How does a small protein grip a surface where greasy side chains, exposed backbone and charges of both signs lie close together? Burying the greasy parts pays only if the polar groups nearby still find partners. The target here is an Rrf2 family transcriptional regulator from Ignavibacteriota, and the binder is a nanobody.

Target: MASFFSKKCEYGLQAVIYLASKQENRLCSAKEISEELNIPKEFISKILQDLTDKGIIFSRKGRDGGFKLAINADEIKLIDIIKAVDGLDIFKRCILGFHNCKNFKKCFLQDEWQNILNQTYNMLSNETVGNFRERIYHT

Starting binder: DVQLQESGGGLVQAGGSLRLSCAASGSISSLDAIGWWRQAPGKEREFVARISRDGSTALADSVKGRFTISIDSAENTLALQMNRLKPEDTAVYYCFAVDDSSYWGQGTQVTVSS

Backbone model:
Amino acid sequence: MASFFSKKCEYGLQAVIYLASKQENRLCSAKEISEELNIPKEFISKILQDLTDKGIIFSRKGRDGGFKLAINADEIKLIDIIKAVDGLDIFKRCILGFHNCKNFKKCFLQDEWQNILNQTYNMLSNETVGNFRERIYHT
Amino acid sequence: DVQLQESGGGLVQAGGSLRLSCAASGSISSLDAIGWWRQAPGKEREFVARISRDGSTALADSVKGRFTISIDSAENTLALQMNRLKPEDTAVYYCFAVDDSSYWGQGTQVTVSS
């Protein structure tokens, strides 16, 4: 079964959670993030720029530069990251993959699928990076 | 440690202008960045604009060309000039600041009527 999230979205989530694990919100280079998460540097660099453009992370140029959270981890919802990297169209996708589901206007399957997508959206809207980080890296 | 207080919100007709201010309790020059987020009813919050310590600015695509962010060093205040306002700009606008931590104001309501 294919992943619900794109690879770009998965890596964006991982990058933000990684940055959230750093003491005192220190700056991390794209090279560090690439190596620690085993993500190609050119791919993670583009994702980090998208997150910076949307205000989720802050970037500083120069020798001592890098990336860090621009918002406290306890205030970053998982849905914020998904929106920043991929947008929210995934929560409106046709279950059967047709780009014109209007041809199946009376399709009960699509109505039930939309309910599941709405519940998934709500779950991600209520979960924060800080809470999720604690569950993954908790001692 | 840094306290932020927004002002300048209100009701304005579409096409109009409004200027928001944010007063900071400490020197703005000591922050990594200071800026604005907004939240419309029933929606997730949205980045609007930021100005960094090095003077560089970032604005969301939805407000580029209409909003201008600036700092008044003499008054130690952040400003957001909002021109050609649309009903879609209706939201609570929050001042935020970043150094080793993040800080938020309590928000100011902006309402744009059609």

All structures and binding effects here are computed rather than observed. Numbering is sequential along each chain, not an antibody scheme, and residues belong to the binder unless marked as the target's. Each trial mutates the current lead, initially the starting binder.

## Trial 1

Problem: True or false: with Arg50Gln, the binder is predicted to bind less well than the current lead?

Solution: True, so the mutation is dropped. Arg50, in CDR2, only grazes target Thr52, Gly55, Ile57 and Phe58, yet the glutamine variant cannot be placed reliably. Arginine's reach or charge may matter.

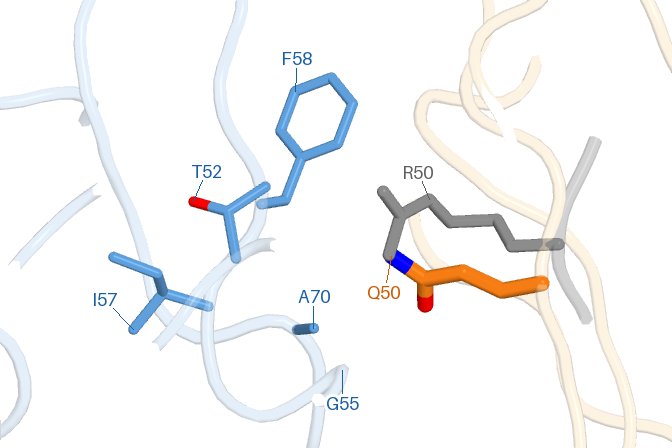
Arg50Gln near target Thr52, Gly55, Ile57 and Phe58, with the old side chain gray, the new one orange and target residues blue. Throughout, dashed lines are the polar contacts of just the one model drawn; some don't hold up in repeat predictions, and the text doesn't count them.

## Trial 2

Problem: After Asp100Gln, does predicted binding go down?

Solution: No, it goes up, and this becomes the current lead. Both side chains at this CDR3 position merely brush target Glu24 and Asn25, and framework Trp104 stops packing on target Ile71, so the contacts do not explain the gain.

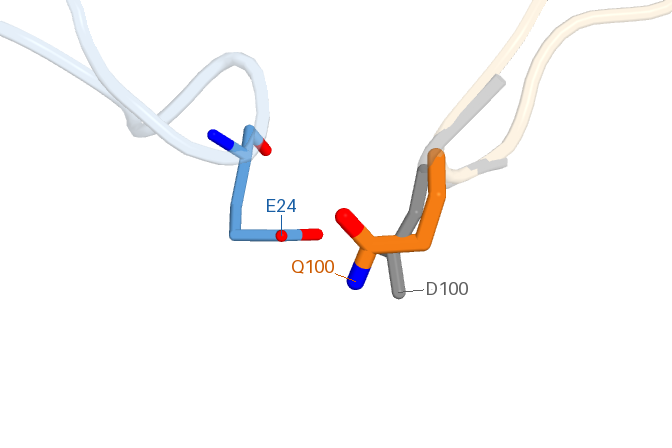
Asp100Gln beside target Glu24.

## Trial 3

Problem: In which direction does Arg50Asn shift predicted affinity?

Solution: Sharply downward. In the current lead, Arg50 hydrogen-bonds to the backbone of target Thr52. Asparagine is probably too short for that, and no dependable pose emerges.

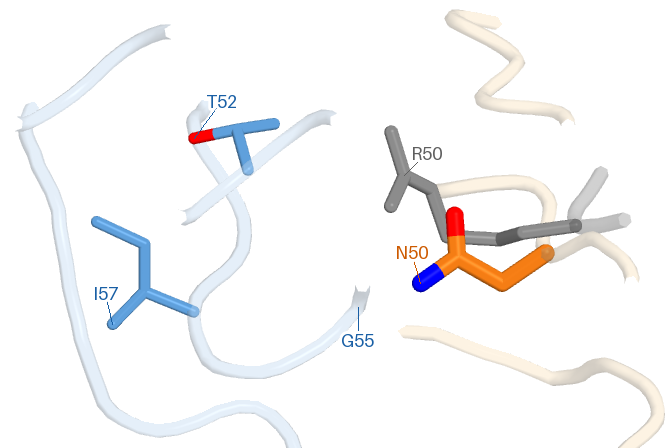
Arg50Asn near target Thr52, Gly55 and Ile57.

## Trial 4

Problem: Is Ala33Leu/Asp99Trp predicted to bind more tightly or more loosely than the current lead?

Solution: Much more loosely. Ala33, in CDR1, rests on target Phe58, and the backbone of Asp99, in CDR3, bonds to target Lys68. The variant's placement is uncertain; either larger residue might crowd the interface.

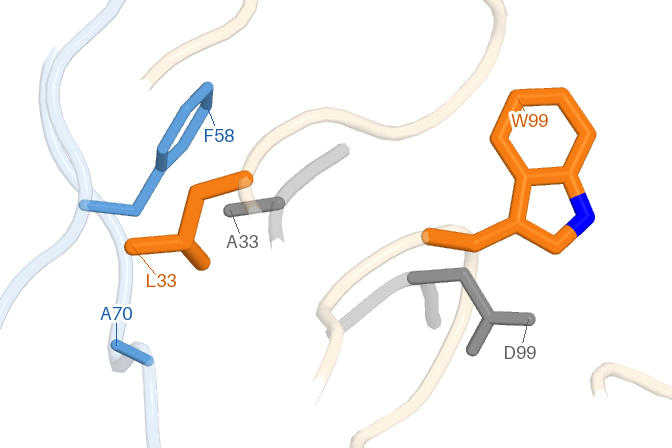
Ala33Leu/Asp99Trp near target Phe58 and Ala70.

## Trial 5

Problem: True or false: Ser52His/Val98Asn/Ser101Gly weakens predicted binding?

Solution: True, and greatly. Ser52 skims target Phe58, Val98 packs against target Ala70, and Ser101 has no steady partner. Making that packing residue polar may be costly, but three changes and no reliable pose leave the cause open.

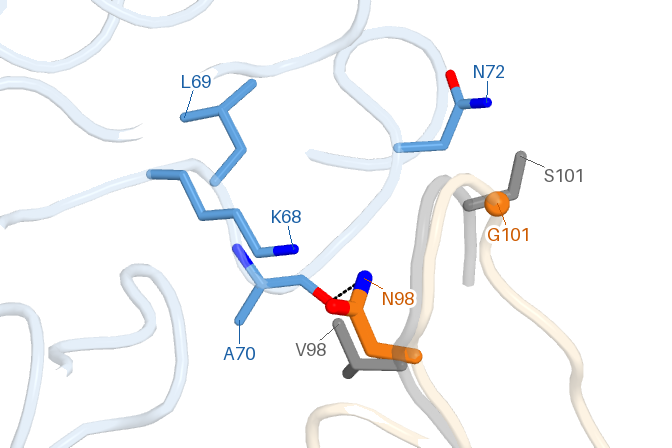
Val98Asn/Ser101Gly near target Lys68, Ala70 and Asn72.

## Trial 6

Problem: Does modelled binding fall after Asp32Tyr/Asp99Tyr?

Solution: Yes, steeply, with no trustworthy pose. Asp32, in CDR1, lies against target Phe58 and forms salt bridges with target Arg60 and Lys68. Neutral tyrosine cannot form those bridges, though the ring at 99 may also contribute.

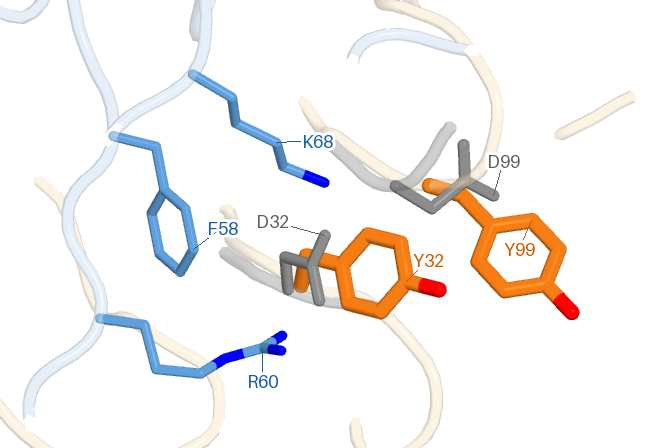
Asp32Tyr/Asp99Tyr laid onto the earlier pose, near target Phe58, Arg60 and Lys68.

## Trial 7

Problem: Which way does Asp32Trp/Ser102Leu move expected affinity?

Solution: Far downward, and the binder's position becomes unclear. Besides removing the charge at 32, this removes the hydroxyl of Ser102, a CDR3 residue that packs on target Ile71 and hydrogen-bonds to target Asn72. Hydrophobic bulk probably cannot replace such polar pairings.

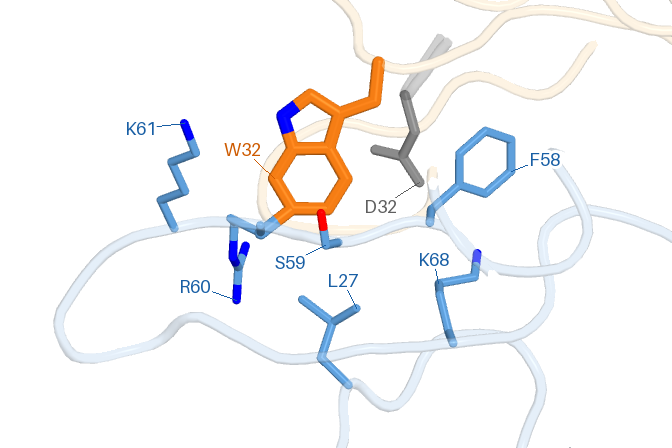
Asp32Trp near target Phe58, Arg60 and Lys68.

## Trial 8

Problem: Compared with the current lead, is Ser52Asp/Asp99Lys tighter or looser in prediction?

Solution: Tighter, and both mutations are kept. Asp52 lightly touches target Ser59 as well as Phe58, and Trp104 again packs on target Ile71. Lys99 retains the bond to target Lys68, which uses the binder's backbone and so can survive a charge reversal. Neither mutation can be credited alone.

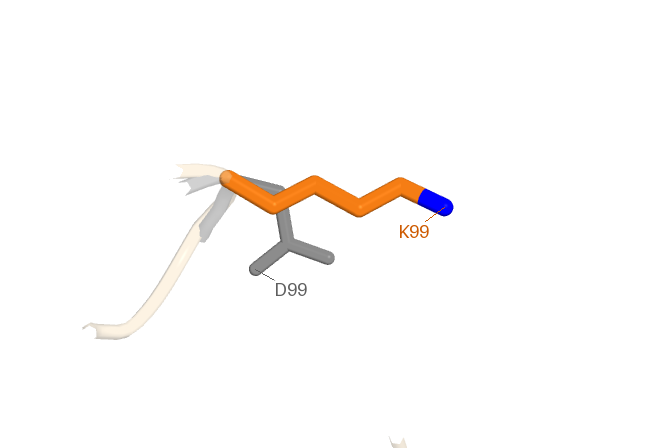
Asp99Lys, with no target residue close enough to draw.

## Trial 9

Problem: True or false: with Asp32Asn, the binder is expected to fall behind the current lead?

Solution: True, by a wide margin and without a credible pose. Asparagine is nearly aspartate's size but neutral, so this single mutation suggests that the charge facing target Arg60 and Lys68 matters.

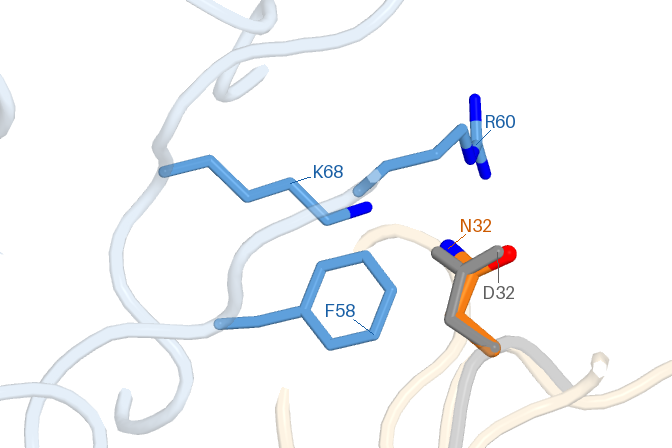
Asp32Asn laid onto the earlier pose, near target Phe58, Arg60 and Lys68.

## Trial 10

Problem: Does predicted binding decline with Asp32Thr/Val98Asp/Ser102Thr?

Solution: Yes, severely, leaving no firm placement. The bridging charge at 32 goes, a charge replaces the valine against target Ala70, and a methyl group is added where Ser102 bonds to target Asn72 and Glu75. Any of these could hurt.

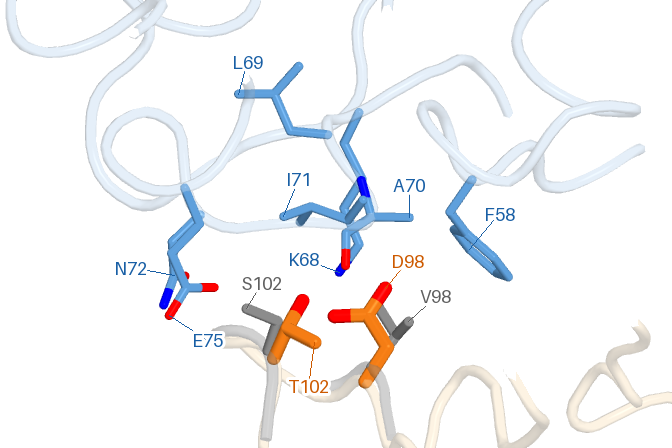
Val98Asp/Ser102Thr laid onto the earlier pose, near target Ala70, Ile71, Asn72 and Glu75.

## Trial 11

Problem: In which direction does Gln100Asp shift computed affinity?

Solution: Neither; it stays about level, and Gln100 remains. Glutamine brushes target Glu24 and Asn25, aspartate only the latter. Since this undoes Trial 2 at no clear cost, glutamine's advantage seems modest or dependent on context.

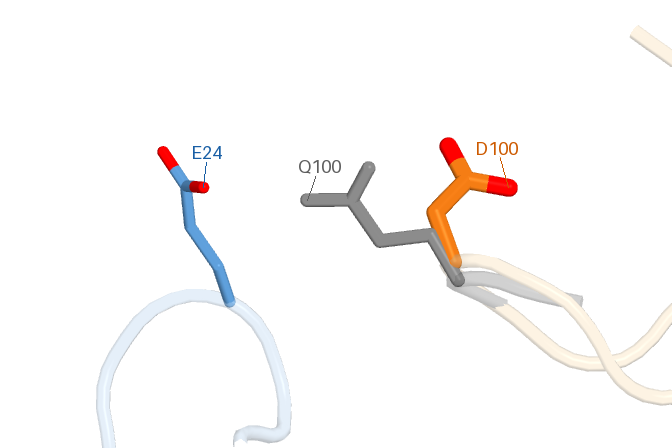
Gln100Asp beside target Glu24.

## Trial 12

Problem: Is Phe96Val/Gln100Arg modelled as tighter or looser than the current lead?

Solution: Far looser. Arg100 gains a salt bridge with target Glu24, while Val96, in CDR3, loses phenylalanine's light touch on target Ala70. The ring may support the interface or the loop, and an exposed salt bridge often earns little.

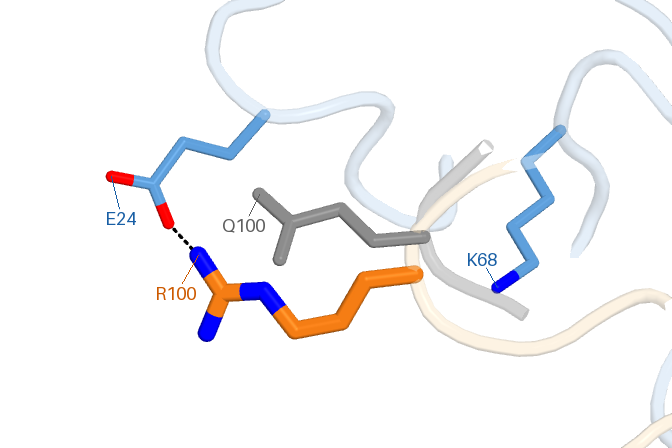
Gln100Arg near target Glu24 and Lys68.

## Trial 13

Problem: True or false: Thr57Ile/Ala58Ile/Ser101Asn lowers predicted affinity?

Solution: False; it rises, and all three are kept. In CDR2, Ile58 packs on target Asp53, where alanine had no steady contact. Ile57 still lacks a partner, and Asn101 grazes target Asn72 as serine did. Arg50 moves its hydrogen bond from the backbone of target Thr52 to that of target Ile57, and Asp52 settles against target Phe58. A snugger CDR2 is plausible, though no mutation is isolated.

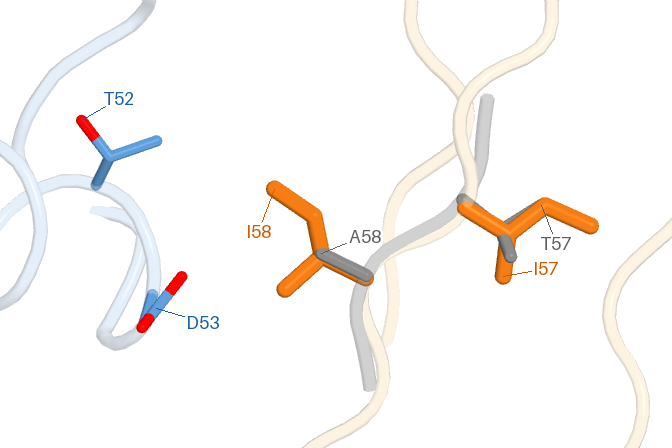
Thr57Ile/Ala58Ile near target Thr52 and Asp53.

## Trial 14

Problem: After Asp32Ser/Arg53Gly, does expected binding drop?

Solution: Yes, a long way, with no convincing pose. Removing Arg53, in CDR2, should ease repulsion from target Arg60, but any benefit is apparently outweighed, perhaps by the loss of Asp32's salt bridges.

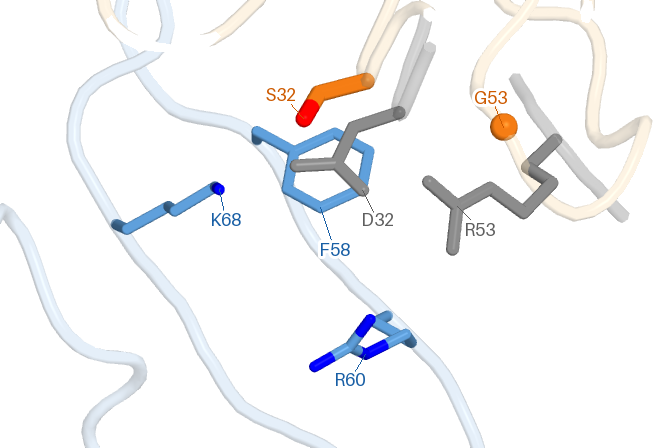
Asp32Ser/Arg53Gly near target Phe58, Arg60 and Lys68.

## Trial 15

Problem: Where does Asp54Arg/Ser102Pro take predicted affinity?

Solution: Far down. Position 54 only skims target Lys61 either way. Pro102 packs on target Ala70, Ile71 and Asn72 but, lacking a hydroxyl and a backbone NH, loses serine's hydrogen bonds to target Asn72 and Glu75. Asp52 also slips off target Phe58. New contacts from Ile58 to target Thr52 and Gln100 to target Glu24 seem not to compensate.

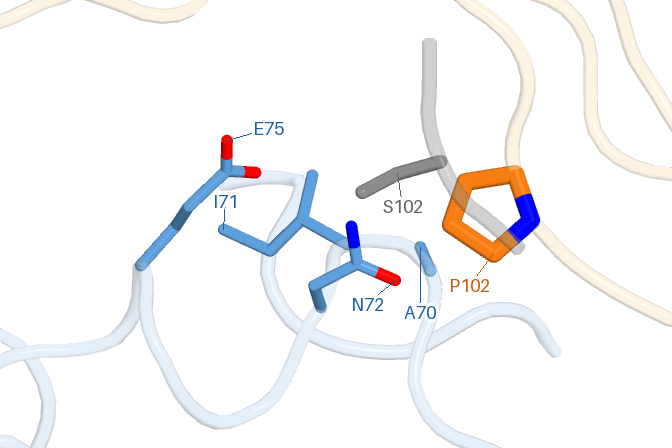
Ser102Pro near target Ala70, Ile71, Asn72 and Glu75.

## Trial 16

Problem: Against the current lead, is Asp32Glu/Arg50Tyr/Asp52Glu predicted to be tighter or looser?

Solution: Much looser, and it cannot be placed with confidence. Both acids beside target Phe58 keep their charge but lengthen, while a ring replaces the arginine bonded to target Ile57. Exact reach may matter, although losing Arg50 could suffice.

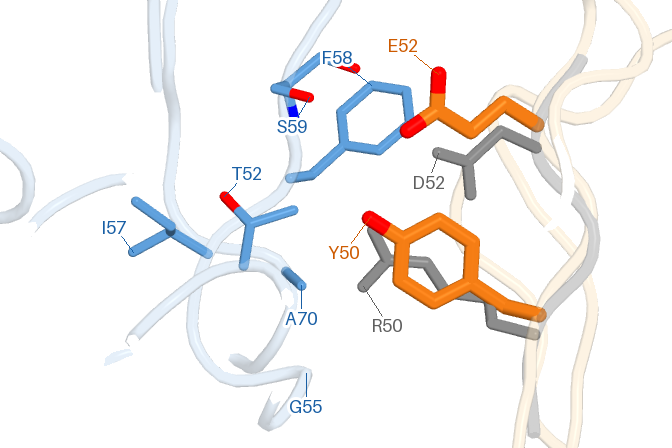
Arg50Tyr/Asp52Glu near target Thr52, Ile57 and Phe58.

## Trial 17

Problem: True or false: Arg50Met/Arg53Phe/Phe96Tyr reduces modelled binding?

Solution: True, heavily. Met50 cannot donate arginine's hydrogen bond and merely grazes target Ile57 and Phe58. Phe53 ends the repulsion from target Arg60 but finds no partner. Phe96 packs on target Ala70 and Ile71, whereas Tyr96 just brushes the former, perhaps because its hydroxyl suits that greasy patch poorly.

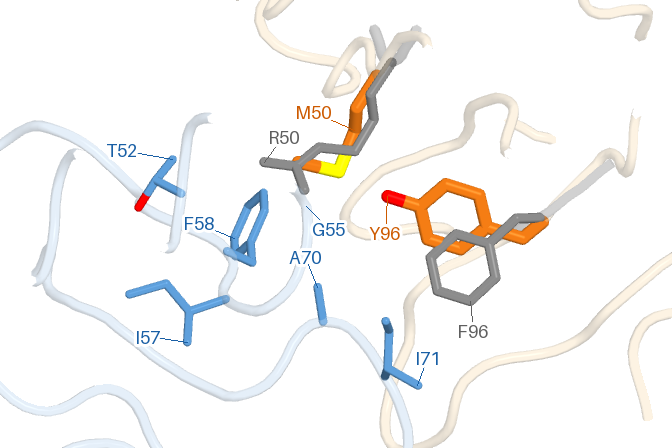
Arg50Met/Phe96Tyr near target Ile57, Phe58, Ala70 and Ile71.

## Trial 18

Problem: Does predicted binding go down with Arg50Lys/Ser56Arg/Asn101Tyr?

Solution: Yes, far down. Lys50 keeps the bond to target Ile57's backbone, Arg56 trades a light touch on target Lys61 for a salt bridge with target Asp53, and Tyr101 grazes target Glu24 and Asn72. Ser102 loses its bond to target Glu75, but the contacts hardly explain so large a fall.

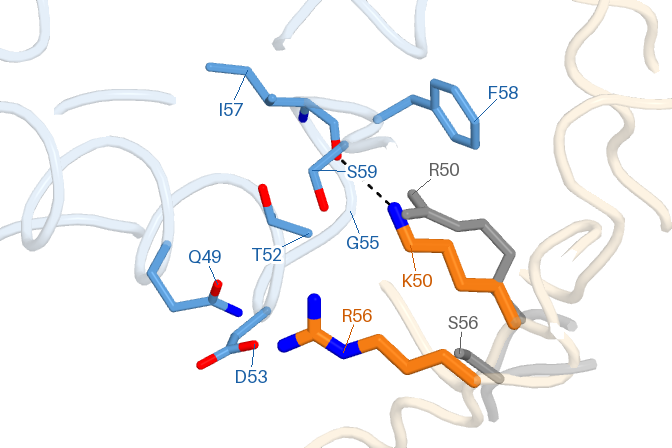
Arg50Lys/Ser56Arg near target Thr52, Asp53 and Ile57.

## What this target wants

The best design comes from Trial 13 and carries Ser52Asp/Thr57Ile/Ala58Ile/Asp99Lys/Asp100Gln/Ser101Asn. It is predicted to bind far better than the start, with moderate confidence in its interface.

Final binder: DVQLQESGGGLVQAGGSLRLSCAASGSISSLDAIGWWRQAPGKEREFVARIDRDGSIILADSVKGRFTISIDSAENTLALQMNRLKPEDTAVYYCFAVKQNSYWGQGTQVTVSS

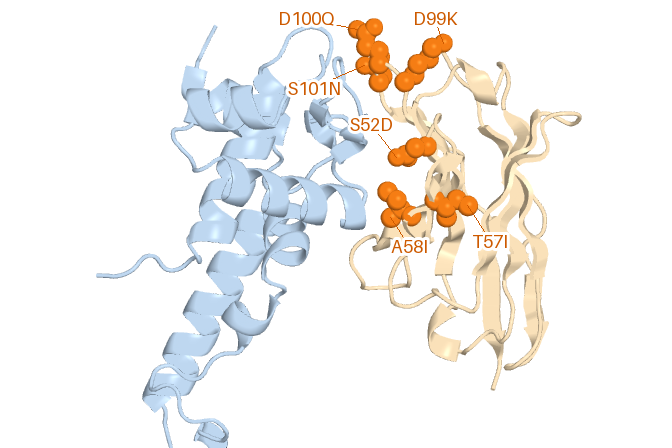
The final complex, with the target pale blue, the binder pale orange and the mutated side chains as orange spheres.

The predictions favor aspartate at 32, facing target Arg60 and Lys68, and arginine at 50, reaching the target's backbone. Both are supported by single mutations. With less direct evidence, they favor a small hydrogen-bonding serine at 102 for target Asn72 and Glu75, nonpolar Phe96 and Val98 on the target's Ala70–Ile71 patch, and compact Ala33 against target Phe58. Framework Trp37 and Phe47, never varied, pack around target Gly55.

The room for improvement appears to lie around this core, with Asp52 against target Phe58, Ile58 against target Asp53, and Lys99 preserving a backbone bond. Gln100 ends up hydrogen-bonded to target Glu24 and Asn25, though aspartate did about as well earlier. The predictions argue against neutralizing Asp32, shortening Arg50, or trading hydrogen bonds for bulk, and a new salt bridge is no guarantee of a better design.